Scientist: The target is the medium/long-chain acyl-CoA thioesterase YigI from Sphingomonadales: MPNSRFDSAEASLAYMRKVAVKGSGFTNWLDVEPLRVWEGISELRLKLRPEMTQHHGFAHGAIVGLMADNACAWAGASTVGDVVTGSYTINFLRPAQGKSLYAKGEVIKPGKRQVVVRADVWAESEDADPIHVATAQATIIPTGLSR

The starting design is a 63-residue minibinder: SLLDIVDALPLSEEDRESLEVAARLFDEYFRKKGIDPDSPEARREFENFVFQFLSAKKNSSSQ

Folding the sequences together gives this model.
């Protein structure tokens, strides 16, 4: 029970950084940084590398999608522990032009057998307001006991 | 190679380019971990990523 062990958001974040590294090596290898994972909220950031962008400088859709998927999964996991994604949908809103991607996940409906979450992704720049580039919704399924 | 998985799919040009980048990133990741990118385990992990991405787009829009 992840949240039963933690007295603070900082402790939860430290645990989720450990779990994210252990459970999803690819996401960690890309340097996706968890900023907050607490009480049904996740916040993540990824600094974009040139190979993650197409020739107009926009992040590829698979990279934006990765951010949304992780935000959903981590928000759900903050309430119920280890999870898999049951279903998930994403709408791309605007081209992802920026130096980084920021994603926020949020539990909409908590539950023991199923958690409904949403996530939103923004592209960030030094000189402009963030651009809302994607929105997603997912059903997150607890895997039960530890793996 | 992981690119063979992308080559086998009927994709828009944008999705193909996007998943080809993902395939190259996964290949680098597996090699750094000492995992053969052509192993069944590595291919399954990348296939799961591809399916999640395509399934999510299929449910939301026709791009």
């Amino acid at each position: 029970m992840p949240n039963s062990r933690f007295d603070s958001a900082e402790a939860s974040l430290a645990y989720m950084r450990k779990v994210a590294v252990k459970g999803s090596g690819f996401t960690n290898w890309l340097d996706v940084e968890p900023l907050r994972v607490w009480e049904g909220i996740s916040e993540l950031r990824l600094k974009l590398r040139p190979e993650m962008t197409q020739h107009h400088g926009f992040a590829h859709g698979a990279i934006v999608g990765l951010m949304a998927d992780n935000a959903c999964a981590w928000a759900g996991a903050s309430t119920v522990g280890d999870v898999v994604t049951g279903s998930y949908t994403i709408n791309f809103l605007r081209p992802a032009q920026g130096k980084s991607l920021y994603a926020k996940g949020e539990v909409i409906k908590p539950g023991k057998r199923q958690v409904v979450v949403r996530a939103d992704v923004w592209a960030e720049s030094e000189d402009a307001d963030p651009i809302h580039v994607a929105t997603a919704q997912a059903t997150i399924i607890p895997t039960g006991l530890s793996r | 190679s992981l690119l063979d998985i992308v080559d086998a799919l009927p994709l828009s040009e944008e999705d193909r380019e996007s998943l080809e980048v993902a395939a190259r990133l996964f290949d680098e990741y597996f090699r750094k971990k000492g995992i053969d990118p052509d192993s069944p385990e590595a291919r399954r992990e990348f296939e799961n990523f591809v399916f999640q991405f395509l399934s999510a787009k299929k449910n939301s829009s026709s791009q």

Colleague: All structures and binding effects here are model predictions, not experimental findings.

Scientist: The first candidate is F26E/Q52Y/S60L. Binder F26 rests against the target's own F26, Q52 grazes target T85 and Y88, and loop residue S60 hydrogen-bonds to target I90 and N91. Is the combination beneficial, detrimental or neutral?

Colleague: Strongly detrimental, by prediction, so the starting design remains our reference. No reliable binding pose emerges, and the three changes cannot be judged separately.

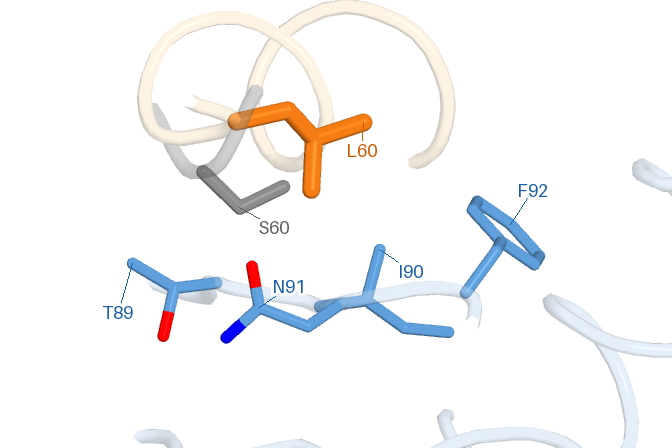
S60L is shown beside target T89, I90, N91 and F92, with the old side chain gray, the new one orange and target residues blue. Dashes in these pictures mark polar contacts in a single prediction; only those that persist from model to model count as bonds in the text.

Scientist: In F26E/K57R, the binder positions are F26 on helix 2, touching target F26, and K57 on helix 3, touching target F92. How does affinity change?

Colleague: It is predicted to fall sharply, and the binder has no dependable placement. Arginine keeps lysine's charge, so I suspect the glutamate, which replaces a ring contact with a charge, though neither change is isolated.

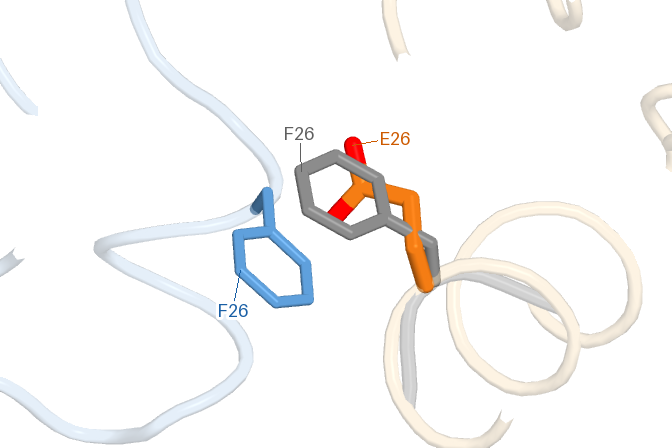
F26E is shown near target F26, with the variant laid onto the earlier design's pose.

Scientist: Binder K32, on helix 2, only brushes target W29. Suppose I claim K32W binds better than the reference. Do you agree?

Colleague: I disagree; it is predicted to bind worse. The binder sits differently, with W32 against target T89, I90 and F92 and hydrogen-bonded to the I90 backbone. The large ring may favor another arrangement that serves the rest of the binder less well.

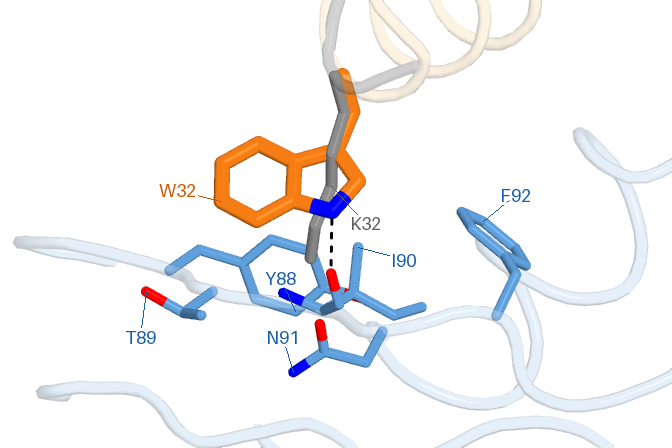
K32W is shown with target Y88 through F92, with the old binder laid onto the new pose.

Scientist: K57W/S60L replaces the binder lysine lying against target F92 and the serine bonded to target I90 and N91. Is binding increased, decreased or unchanged?

Colleague: Greatly decreased in the prediction, with no trustworthy pose. Two bulkier, hydrophobic side chains might fit poorly along this target strand, but either could be responsible.

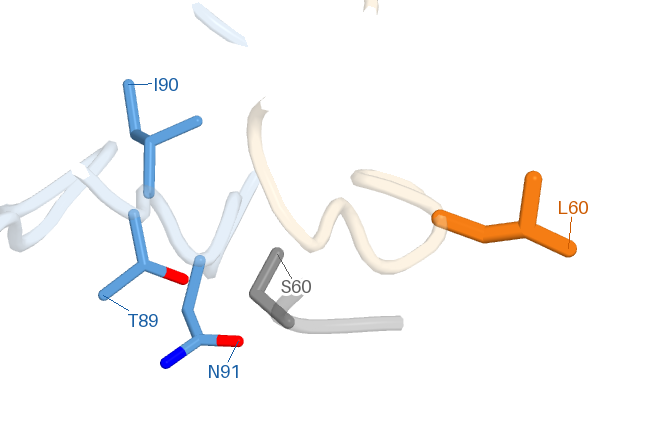
S60L is shown beside target T89, I90 and N91, with the variant laid onto the earlier design's pose.

Scientist: On binder helix 2, L25 nestles against target F26, W29 and L30, while E28 leans on that same W29. Which label suits L25F/E28A: beneficial, detrimental or neutral?

Colleague: Detrimental, by a wide predicted margin. No convincing complex forms. Phenylalanine may be too broad for the leucine's site, or alanine too short to reach the tryptophan.

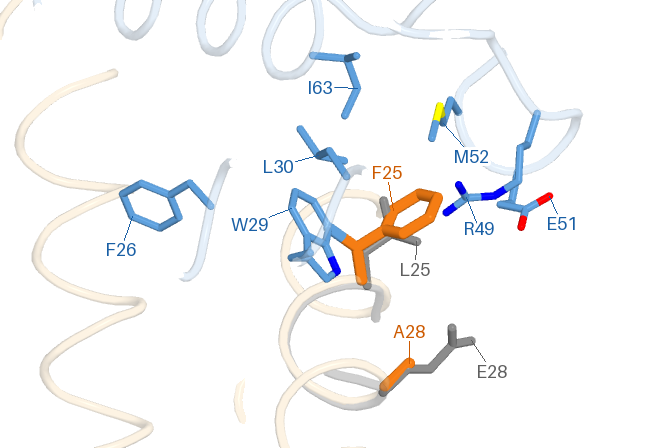
L25F/E28A is shown with target residues including F26, W29 and L30.

Scientist: What does L25E alone do to affinity, given that leucine's place against target F26, W29 and L30?

Colleague: It lowers predicted affinity drastically and leaves no reliable pose. This time the cost belongs to one position. Glutamate probably pays heavily for shedding water beside those nonpolar side chains.

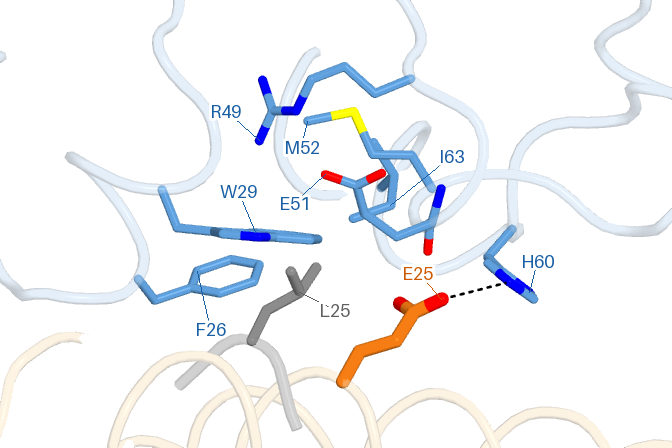
L25E is shown with target residues including F26, W29, E51 and M52.

Scientist: Next is F26Y/A56L/N59Y. Binder F26 meets target F26, and loop residue N59 meets target T89. A56, on helix 3, lies against target Y88, T89 and I90, with a backbone-to-backbone hydrogen bond to I90. Would you agree that this candidate beats the reference?

Colleague: No, its modelled binding is far worse, with no credible placement. A backbone bond holds the chains close, so leucine at 56 may be awkward, although either tyrosine could contribute.

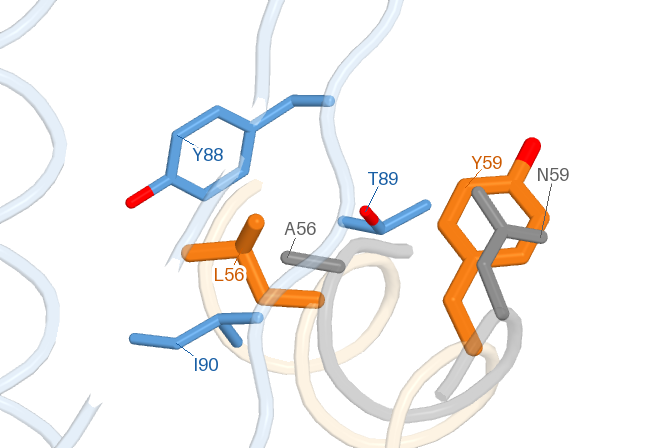
A56L/N59Y is shown beside target Y88, T89 and I90.

Scientist: Binder Q52, on helix 3, makes only glancing contact with target T85 and Y88. How would you classify binding with Q52K?

Colleague: Increased, by prediction, and this becomes the reference. K52 lies against target D69, T85 and Y88, forming a salt bridge with D69 and a hydrogen bond to T85. Lysine's reach and positive charge probably explain the gain, since neutral glutamine cannot offer that charge pairing.

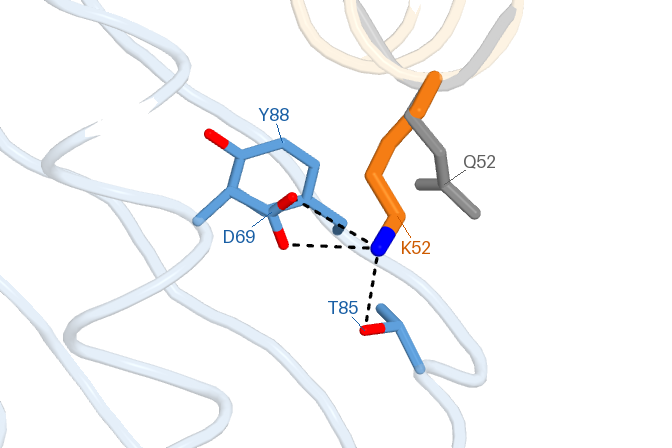
Q52K is shown with target D69, T85 and Y88.

Scientist: On that background comes E17H/L19A, in binder helix 2. E17 skims target Q54 and H60, and L19 just reaches target A62. Beneficial, detrimental or neutral?

Colleague: The prediction is strongly detrimental. H17 keeps the faint contacts, while A19 has no lasting one. Binder L25 gains target E51 but loses W29, and K52 lets go of target T85. Perhaps trimming the leucine alters how the helices sit, but the local contacts don't explain so large a loss.

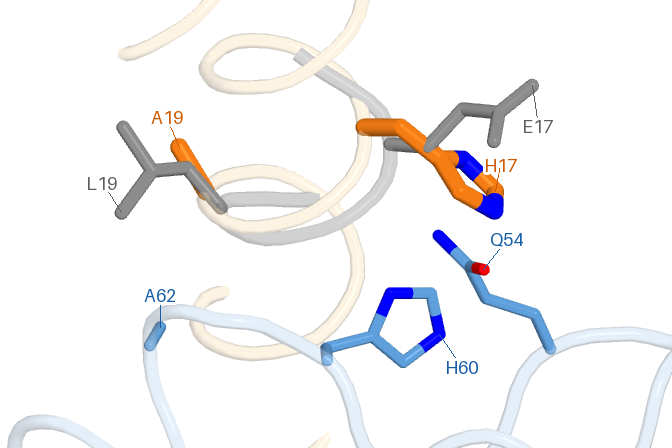
E17H/L19A is shown near target Q54, H60 and A62.

Scientist: How does E28I/Y29N/F53W affect affinity? Binder E28 touches target W29. Y29 covers target G25, F26 and W29 and hydrogen-bonds to that F26's backbone. F53, on helix 3, meets target G61, A62 and F92.

Colleague: Expected affinity drops steeply. The pose shifts, and none of the new residues holds a steady contact. Binder L25 and F26 also lose target F26, and K52 loses its packing against target D69. The original aromatic rings may help seat both helices, though their separate roles are unresolved.

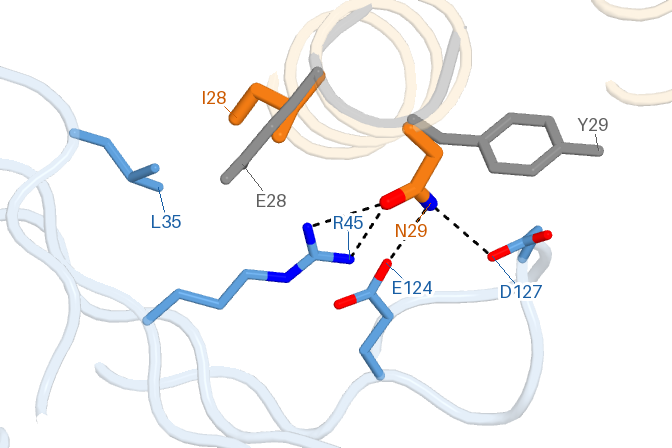
E28I/Y29N is shown with target L35, R45, E124 and D127, with the old binder laid onto the new pose.

Scientist: Take E17L/F26W/A56G. Binder E17 grazes target Q54 and H60, F26 touches target F26, and A56 sits along target Y88 to I90. Say I call this a better binder. Agree or disagree?

Colleague: Disagree; predicted binding is about equal, so the reference stays. L17 brushes target H60, W26 retains the ring contact, and G56 loses its packing but keeps the backbone bond to target I90. Those preserved interactions may suffice, although gains and losses could be cancelling.

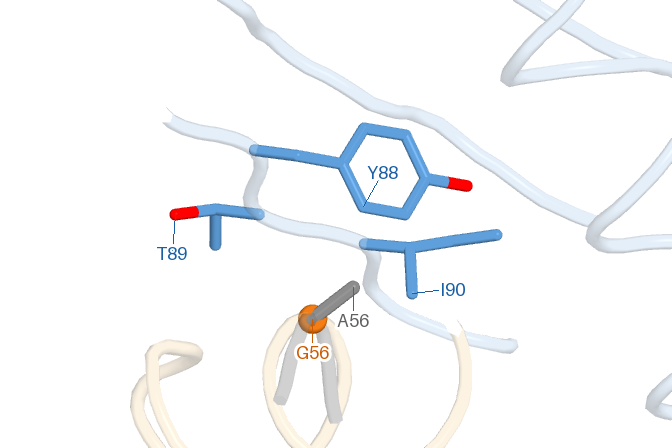
A56G is shown beside target Y88, T89 and I90.

Scientist: E17S/Y29V/A56L changes the same binder E17 and A56, plus the tyrosine over target G25, F26 and W29. Does binding increase, decrease or hold?

Colleague: Computed binding decreases greatly. S17 grazes target H60, and L56 still meets Y88 to I90, but without the backbone bond. V29 keeps target F26 and W29 while losing G25 and the hydrogen bond. Binder L25, E28 and K52 also lose interactions. The missing bonds to the target backbone plausibly matter, but no single change can be blamed.

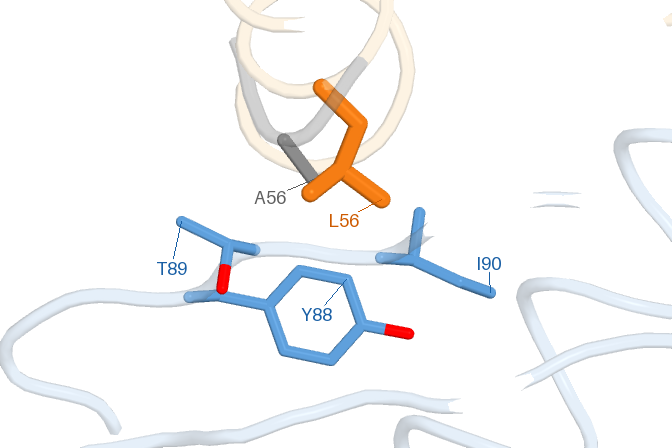
A56L is shown beside target Y88, T89 and I90.

Scientist: What label would you give E17H/F49S? Binder E17 lightly touches target Q54 and H60, while F49, on helix 3, presses against target A62 and L66.

Colleague: Severely detrimental, as modelled, with no dependable pose. Small, polar serine probably cannot cover that hydrophobic patch. However, E17H also appears in an earlier poor candidate, so it may share the blame.

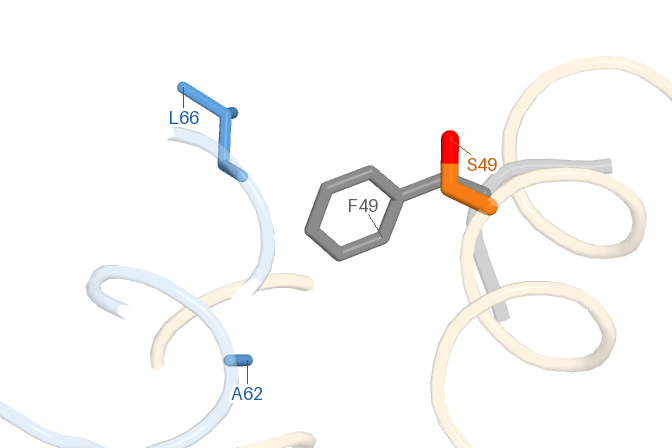
F49S is shown with target A62 and L66.

Scientist: K52Y/A56Y replaces the binder lysine paired with target D69 and the alanine against target Y88 to I90. Which way does affinity go?

Colleague: Far down, according to the prediction, and no clear binding arrangement remains. Tyrosine cannot supply the salt bridge, and a ring at 56 may crowd the strand. Either or both could account for it.

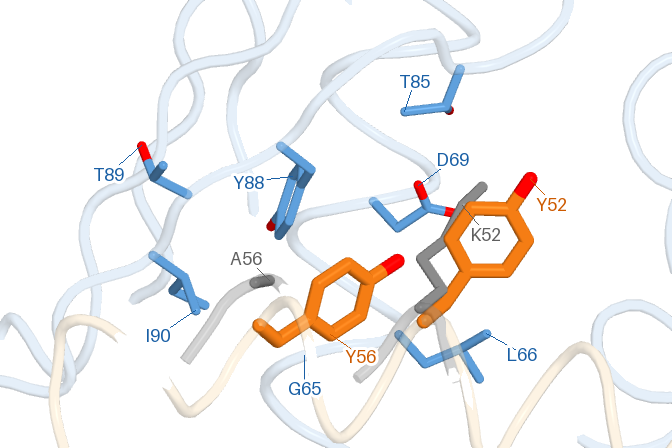
K52Y/A56Y is shown with target residues including D69, T85, Y88 and I90.

Scientist: Consider A22M/N59D/S60P. Binder A22, on helix 2, scarcely reaches target A62. In the reference, N59 touches target T89 and hydrogen-bonds to the Y88 backbone, and S60 bonds to the target's I90 backbone. Is it fair to claim better binding?

Colleague: Yes, it is predicted to bind better, and all three changes carry forward. M22 fits against target F26, A62 and I63. D59 and P60 make no persistent contact, and binder A56 loses its packing against target I90. Flexible methionine plausibly fills hydrophobic space and outweighs the lost loop bonds, but its contribution is not isolated.

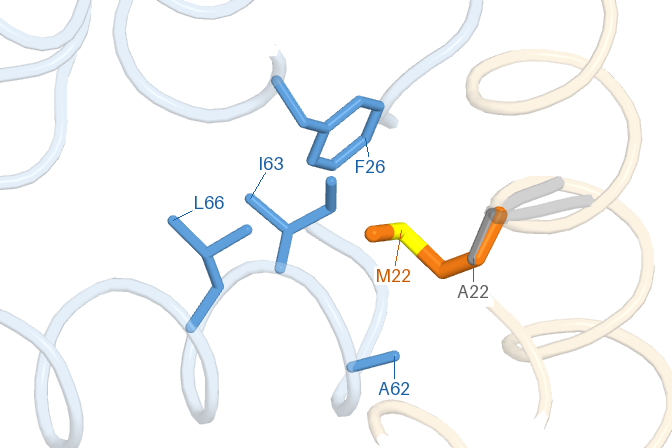
A22M is shown with target F26, A62, I63 and L66.

Scientist: Binder V21, on helix 2, rests on target H60, while D59 has no steady partner. With V21A/D59N, is binding increased, decreased or unchanged?

Colleague: Increased in the prediction, making this the reference. A21 still meets target H60, N59 remains unengaged, and binder L25 gains contact with target E51. The smaller alanine may let the helix settle, or removing the loop's charge may help; the contacts don't decide between them.

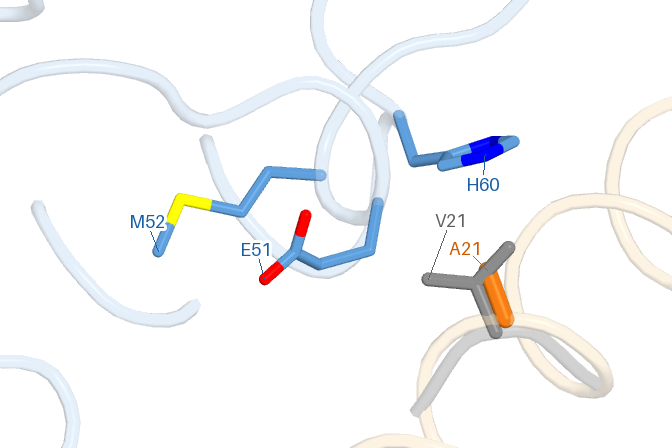
V21A is shown near target E51, M52 and H60.

Scientist: Binder L25 now touches target F26, W29 and E51, and K52 engages target D69, T85 and Y88. Is L25V/K52T beneficial, detrimental or neutral?

Colleague: Highly detrimental, by prediction. V25 keeps the same partners, but T52 only skims target D69 and Y88, with the salt bridge and hydrogen bond gone. That loss is the likelier cause, although the shorter valine may also fit less snugly.

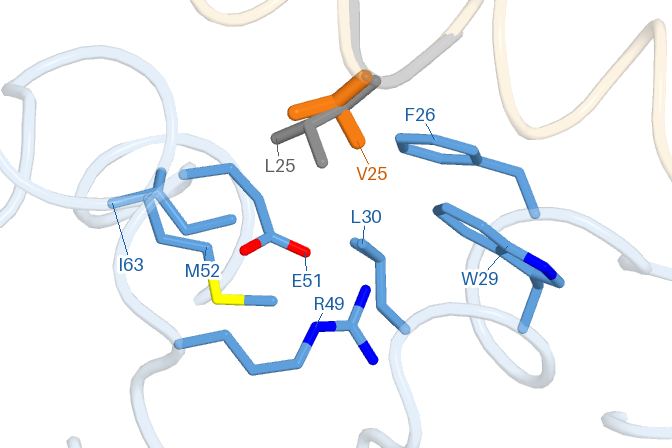
L25V is shown with target residues including F26, W29 and E51.

Scientist: Which design comes out best overall?

Colleague: The one carrying V21A/A22M/Q52K/S60P, with position 59 back to asparagine. It is predicted to bind far better than the start, and its interface is modelled with confidence.

Its sequence is: SLLDIVDALPLSEEDRESLEAMARLFDEYFRKKGIDPDSPEARREFENFVFKFLSAKKNPSSQ

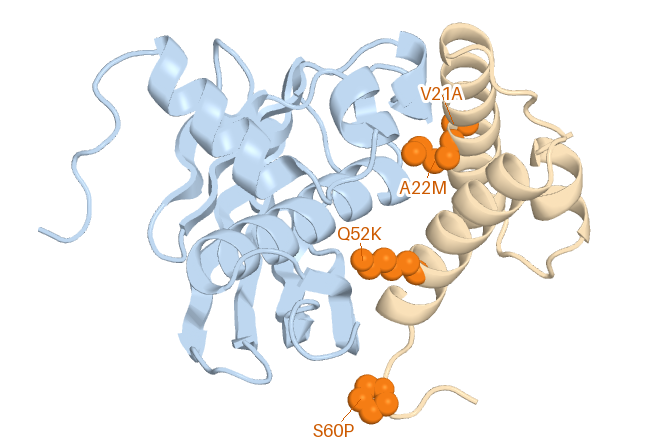
The whole final complex is shown with the target pale blue, the binder pale orange and the side chains that differ from the start as orange spheres.

Scientist: So what does this target want from a binder?

Colleague: On binder helix 2, the predictions favor a hydrophobic face: methionine at 22 against target F26, A62 and I63, with leucine at 25 and tyrosine at 29 over target F26 and W29. Position 26 appears to suit phenylalanine or tryptophan. Binder S18 and a small A21 meet target H60, and that serine, never varied, hydrogen-bonds to the target's G61 and A62 backbone.

On helix 3, the clearest preference is lysine at 52, reaching target D69. The favored design also keeps phenylalanines at 49 and 53 over target A62, L66 and F92, and a small residue at 56 that allows the backbone bond to target I90. The hydrogen bonds from binder 59 and 60 appear dispensable, at least alongside M22.

The predictions argue directly against glutamate at binder 25 and tryptophan at 32. More tentatively, since those changes come in combinations, they discourage a negative charge at 26, bulk at 56, leucine at 60, shrinking 19, 29 or 49, and giving up the lysine at 52.